The target is small ribosomal subunit protein uS8 from Brucella canis.

Target sequence: MSVSDPLGDMLTRIRNAVGRKKTKVSTPASKLRARVLDVLQAEGYIRGYTQSEFENGKAEIEIELKYYEGVPVIREITRVSKPGRRVYVSVKSIPQVANGLGISILSTPKGVMADHEAREQNVGGELLCRIF

Starting binder: GEEMKKKVIKAMEELLEMIKKEKDPVKRNKLELEFFELQNILQDLVDNKEFHELMDDTVIFSLSLEEKIEYMEKIIKLAQ

Structure prediction before any mutation:
């Protein structure tokens, strides 16, 4: 079955890997995936990621997951805007996640960024996911 | 329902006309996001496969102004 939501697939792989206490998880590479991971790393939710090419010519991303005292730093990660139900928000409609304890990630005309940065730059966009 | 759909479409048509006239890119972008917020509502009121396929296949932030206007016109047409 083809993957109709590549970003959603990555988020599901992260969620499953975190639930199994894995240190790393792989996902196919793409610009959007990398941009979301850049935000997750900058906000302290993952240790980082590396991109590499394999012998079959495919590019993959390996994500280093983050834990504190055995508890995953990513508590919840949820796809919001997805195929079949897109969600766009203006600056004034960007939601808070867990009363400011979590973040949303948006795709905006100025790039992919966390909700606090979108508010600071006064841009809205597509509400990709939320993390707590 | 159908009354809500007609109201949303009318508001989107009004926003589109404002977008076409607005020359300030910052103000225009804010109007565009208002249009897309109404699209969030409209997508739950429209049972049209072409509407949903157009919405799913379009990378909004890669479009030129002219392309965004064409998209908005088509979304409104397909919603009716």
């Amino acid at each position: 079955m083809s993957v109709s939501d590549p970003l959603g697939d990555m988020l599901t792989r992260i969620r499953n890997a975190v639930g199994r206490k894995k240190t790393k998880v792989s996902t196919p590479a793409s610009k959007l995936r990398a941009r979301v991971l850049d935000v997750l790393q900058a906000e302290g939710y993952i240790r980082g990621y590396t991109q590499s090419e394999f012998e079959n010519g495919k590019a993959e991303i390996e994500i280093e997951l983050k834990y504190y005292e055995g508890v995953p730093v990513i508590r919840e990660i949820t796809r919001v805007s997805k195929p079949g139900r897109r969600v766009y928000v203006s600056v004034k409609s960007i939601p808070q996640v867990a009363n400011g304890l979590g973040i949303s990630i948006l795709s905006t005309p100025k790039g992919v960024m966390a909700d606090h940065e979108a508010r600071e730059q006064n841009v809205g966009g597509e509400l990709l996911c939320r993390i707590f | 329902g159908e009354e809500m759909k007609k109201k949303v479409i009318k508001a989107m048509e009004e926003l589109l006309e404002m977008i076409k006239k607005e020359k300030d890119p910052v103000k225009r972008n804010k109007l565009e996001l208002e249009f897309f917020e109404l699209q969030n509502i409209l997508q739950d009121l429209v049972d049209n496969k072409e509407f949903h396929e157009l919405m799913d296949d379009t990378v909004i932030f890669s479009l030129s102004l002219e392309e965004k206007i064409e998209y908005m016109e088509k979304i409104i047409k397909l919603a009716q």

All structures and outcomes here are computed predictions about the interface, not measurements.

Q: What happens with Q43Y in the binder's helix 2 and S62M in the loop after helix 3?

A: The pair is predicted to strengthen binding and becomes the incumbent, the design that further edits build on. Gln43 touched target Arg85 and hydrogen-bonded to the Arg86 backbone, whereas Tyr43 rests against target Gly84. Ser62 had no steady partner, but Met62 reaches target Lys31 and Leu32. Added nonpolar contact may explain the gain, though neither edit can be credited alone.

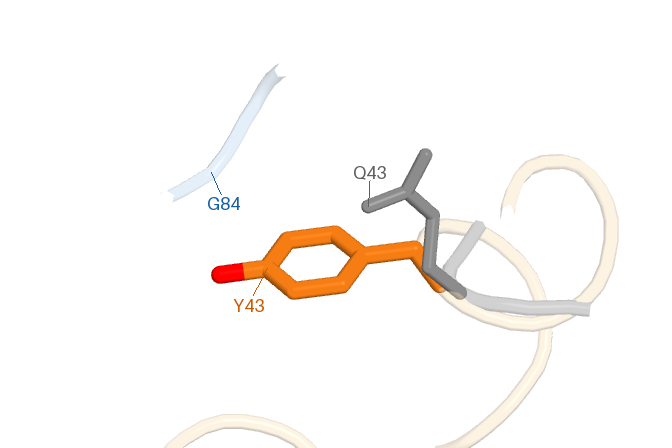
Q43Y beside target Gly84, with the old binder overlaid on the new pose, the old side chain gray, the new orange and the target blue. Here and below, any dashes link polar atoms that lie close in one sampled model; the text goes by what most predictions agree on, which may be fewer bonds.

Q: How does N40T, in helix 2, fare?

A: This variant is inferior by the score. Thr40 touches target Tyr88 but gives up Asn40's hydrogen bond to the target's Arg86 backbone, perhaps because its hydroxyl cannot reach as far as the amide.

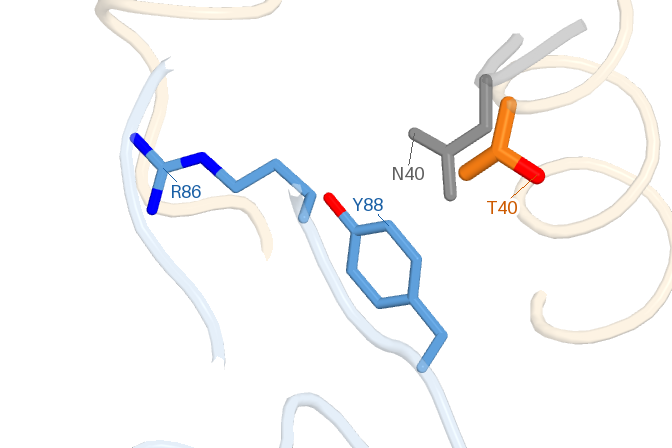
N40T with target Arg86 and Tyr88.

Q: What does a negative charge in helix 3, M55E, do?

A: It is computed to be unfavorable. Met55 only grazed target Arg86, while Glu55 forms a salt bridge with it and hydrogen bonds to it and Gly84. However, binder Asn29 loses target Pro109 and Gly124, and binder Leu33 loses target Ser90. Those distant losses may outweigh the local gain.

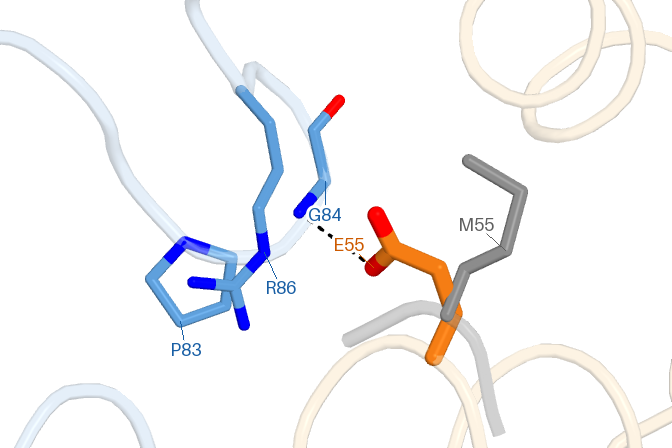
M55E with target Pro83, Gly84 and Arg86.

Q: And an aromatic ring in the loop, M62F?

A: Predicted binding is about the same, so the incumbent keeps Met62. Phe62 retains target Lys31 and Leu32 and adds Val112, while binder Thr58 loses its backbone hydrogen bond to target Arg86. This patch seems to accept either hydrophobic side chain.

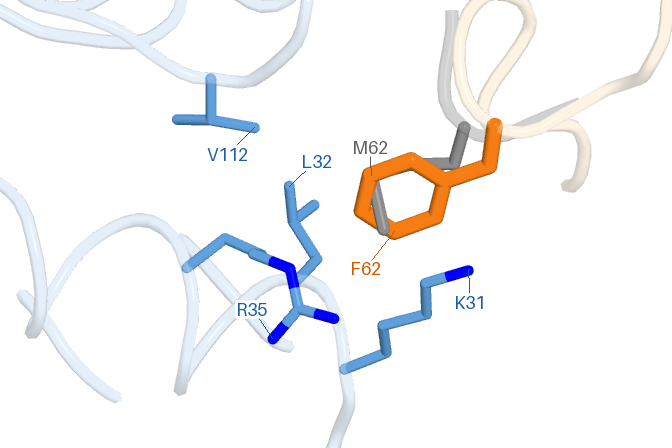
M62F with target Lys31, Leu32, Arg35 and Val112.

Q: Next door, F61Y adds a hydroxyl. Does it matter?

A: The edit is predicted to be harmless, but brings no gain and is not kept. Either ring lies against target Tyr88, Ser107, Thr108, Pro109 and Gly125, suggesting that the ring itself does the work.

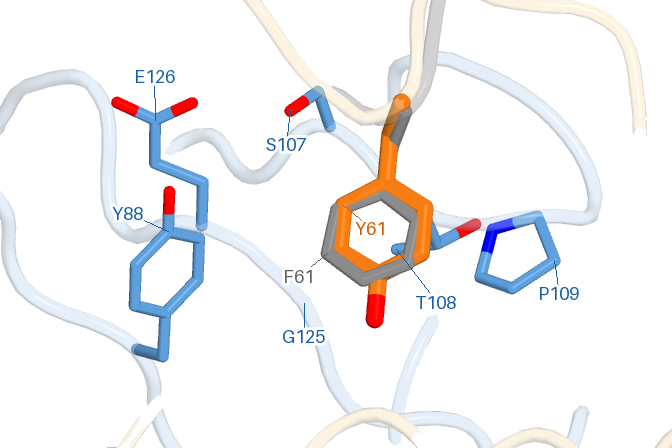
F61Y among target Tyr88, Ser107, Thr108, Pro109, Gly125 and Glu126.

Q: What about the same exchange in helix 2, F36Y?

A: By the score it is level with the incumbent, which stays. Both rings meet target Tyr88, and the hydroxyl finds no new partner.

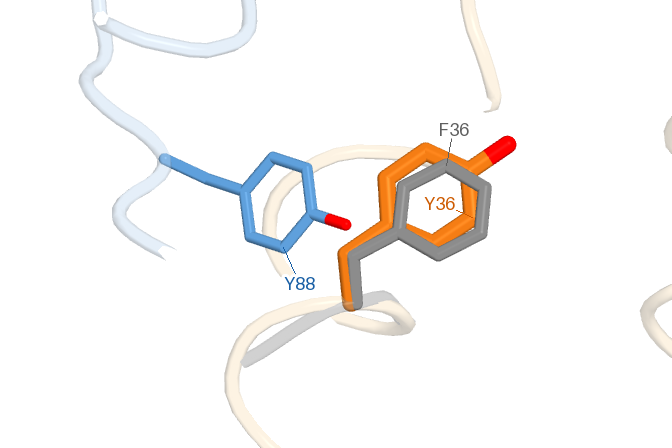
F36Y beside target Tyr88.

Q: How do L33Y in helix 2 and M55L in helix 3 do together?

A: This variant is far less likely to bind, by the model. Leu33 sat against target Ser90, Gly124 and Gly125, and Met55 brushed target Arg86, but now the binder cannot be placed reliably. Tyrosine may be too bulky so near the target's backbone, although the edits cannot be separated.

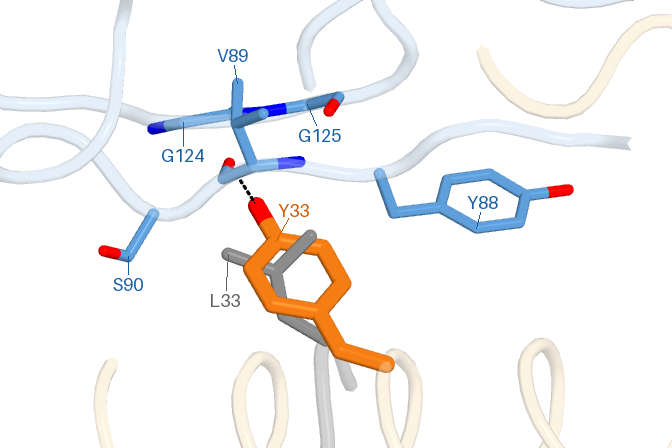
L33Y with target Tyr88, Val89, Ser90, Gly124 and Gly125.

Q: What follows from the loop edits T58D and V59F?

A: Together they are predicted to weaken binding. Asp58 trades Thr58's backbone hydrogen bond to target Arg86 for salt bridges with Arg79 and Arg86, but also approaches the target's negatively charged Asp5 and Glu126. Val59 leaned on target Leu32, which Phe59 only skims. Charge repulsion or looser packing could be responsible.

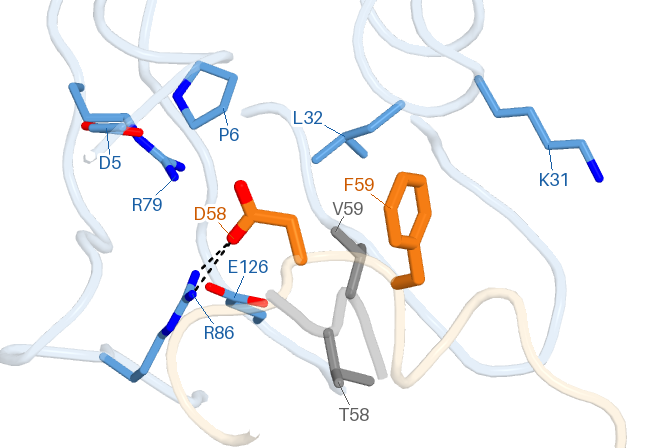
T58D and V59F, old binder overlaid on the new pose, with target residues including Asp5, Leu32, Arg79, Arg86 and Glu126.

Q: K68R swaps one positive residue for another in helix 4. What is the effect?

A: It is predicted to strengthen binding greatly, and Arg68 joins the incumbent. Lysine and arginine both merely graze target Pro109, and binder Asn29 loses its contact with that proline. The contacts do not explain this gain.

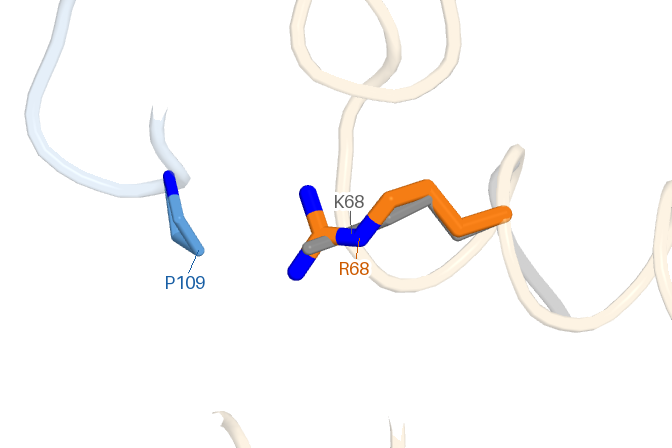
K68R near target Pro109.

Q: Back in helix 2, how does N40Y compare?

A: It is far inferior by the score. Tyr40 touches and hydrogen-bonds to target Arg85, but Asn40's bond to the target's Arg86 backbone disappears, as does binder Thr58's bond to that residue. Since threonine also lost ground here, the amide's hold on the backbone probably matters.

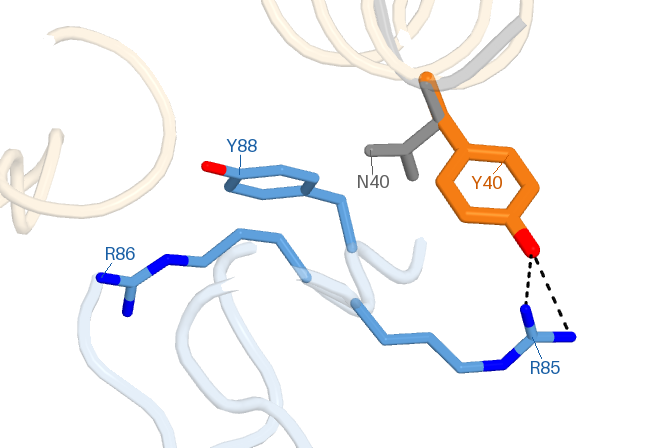
N40Y with target Arg85, Arg86 and Tyr88.

Q: What if D56V in helix 3 is combined with T58Q in the loop?

A: The combination is computed to be strongly unfavorable. Val56 keeps the contact with target Pro83 and the backbone bond to Arg86, but lacks Asp56's hydrogen bond to the target's Gly84 backbone. Gln58 loses Thr58's bond to target Arg86. Either loss could contribute.

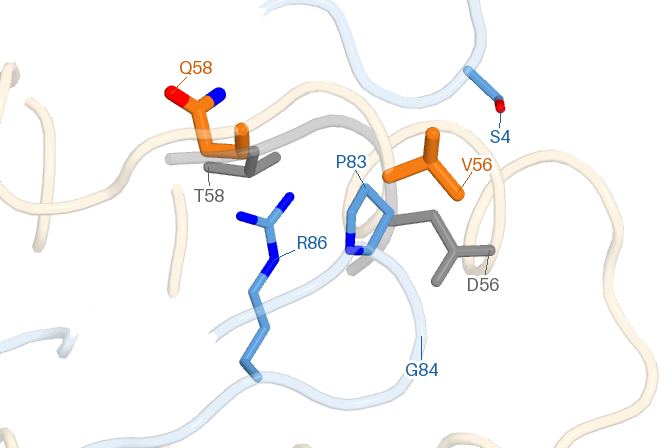
D56V and T58Q with target Ser4, Pro83, Gly84 and Arg86.

Q: Where do V26F in helix 2 and R68K in helix 4 leave the design?

A: It is much less likely to bind, by the model. Phe26 settles against target Asn122, which Val26 hardly reached, and Lys68, like arginine, just brushes target Pro109. Undoing K68R could account for the drop by itself, so the effect of V26F remains uncertain.

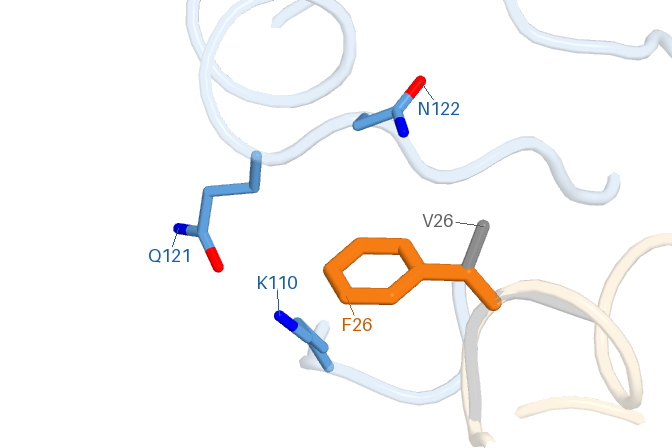
V26F with target Lys110, Gln121 and Asn122.

Q: What does a smaller side chain in helix 2, F36V, do?

A: The edit is predicted to be helpful and is carried into the incumbent. Val36 still meets target Tyr88, while binder Arg68 now rests on target Pro109 and binder Met55 gains a backbone hydrogen bond to target Arg86. Less bulk may let the surrounding interface settle closer.

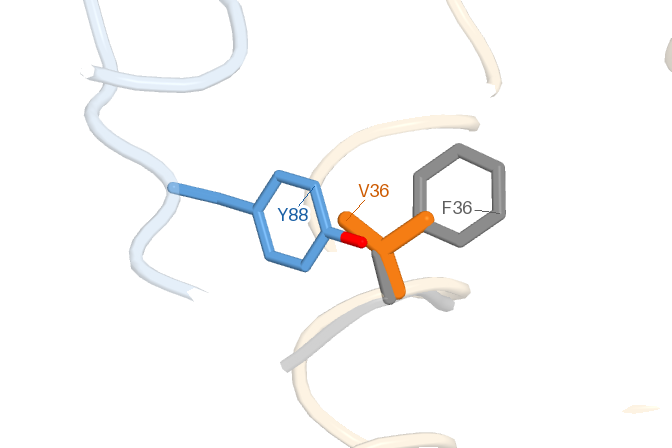
F36V beside target Tyr88.

Q: How does the binder respond to L33D in helix 2 with D56I in helix 3?

A: The pair is predicted to be very harmful, and no trustworthy pose emerges. Asp33 puts a charge where leucine covered target Val89, Ser90, Gly124 and Gly125. The Ile56 side chain cannot replace aspartate's hydrogen bond to target Gly84. Both are plausible causes.

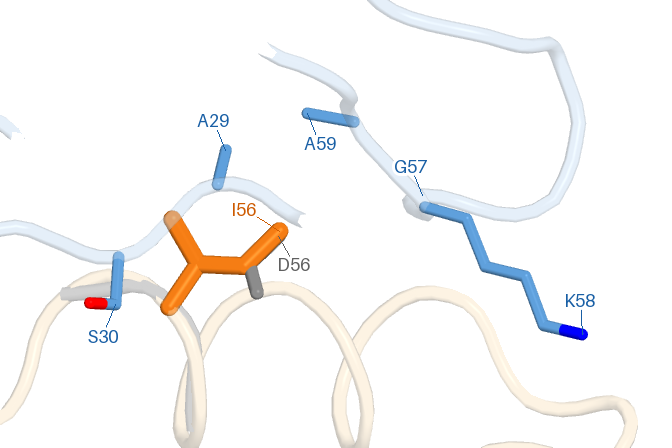
D56I, old binder overlaid on the new pose, with target Ala29, Ser30, Gly57, Lys58 and Ala59.

Q: What about D56L on its own?

A: Binding is predicted to weaken sharply. Leu56 touches target Pro83 and Gly84 and keeps the backbone bond to Arg86, yet the hydrogen bond to Gly84 is gone. Binder Asn40 and Met55 also lose their bonds to target Arg86. This single edit suggests that Asp56 anchors a polar network that hydrophobic contact cannot replace.

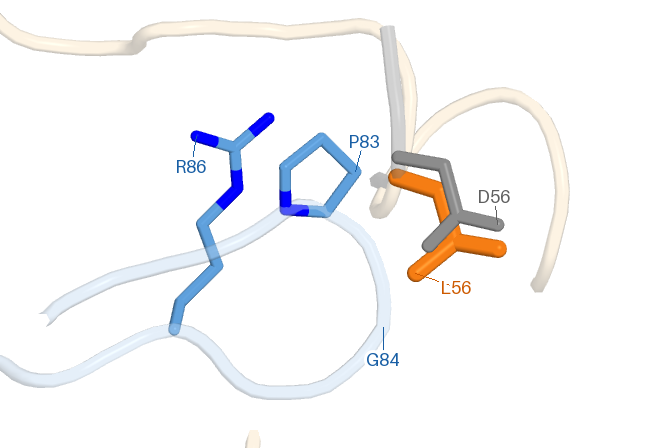
D56L with target Pro83, Gly84 and Arg86.

Q: Does Y43H, in helix 2, change the picture?

A: It is computed to be roughly neutral, and Tyr43 stays. His43 hydrogen-bonds to the backbone of target Gly84, where tyrosine simply lay against that residue, apparently an even trade.

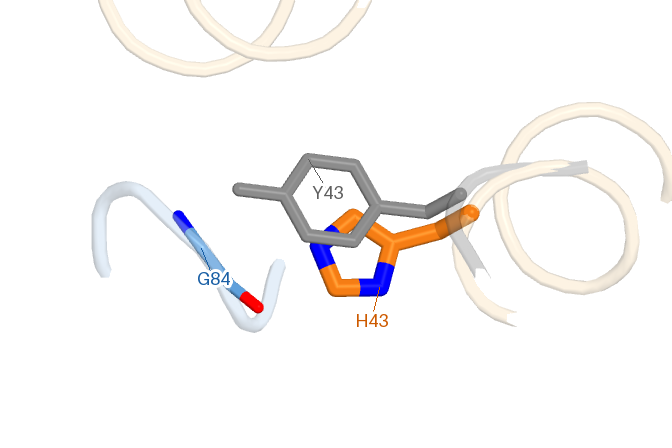
Y43H beside target Gly84.

The best design carries Q43Y, S62M, K68R and F36V. By the model, it is far more likely to bind than the start, and its interface is predicted with confidence.

Final binder: GEEMKKKVIKAMEELLEMIKKEKDPVKRNKLELEFVELQNILYDLVDNKEFHELMDDTVIFMLSLEERIEYMEKIIKLAQ

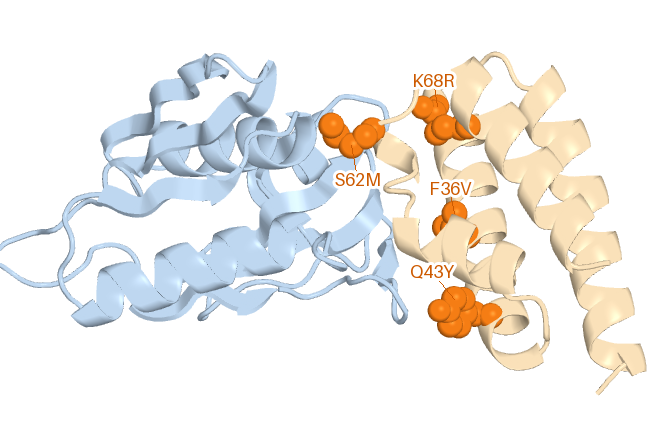
The final complex, with the target pale blue, the binder pale orange and the side chains that differ from the start as orange spheres.

The predictions favor a binder that hydrogen-bonds to the target's loop from Pro83 to Arg86. Binder Asp56 and Asn40 suit its exposed backbone at Gly84 and Arg86, supported by the backbones of binder Met55 and Thr58. Binder position 43 accepts tyrosine or histidine.

Around that polar anchor, they favor hydrophobic side chains of suitable size: leucine at binder position 33 against target Gly124 and Gly125, valine rather than a ring at 36 against target Tyr88, phenylalanine or tyrosine at 61 by target Tyr88 and Pro109, and methionine or phenylalanine at 62 by target Lys31 and Leu32. Arginine is strongly preferred to lysine at binder position 68, for reasons the contacts leave open.

They argue against a hydrophobic residue at binder position 56, threonine or tyrosine at 40 and, on the weaker evidence of paired edits, bulk or charge at 33. Extra acids beside the target's arginines also call for caution, since variants with binder Glu55 or Asp58 form salt bridges and are still predicted to bind less well.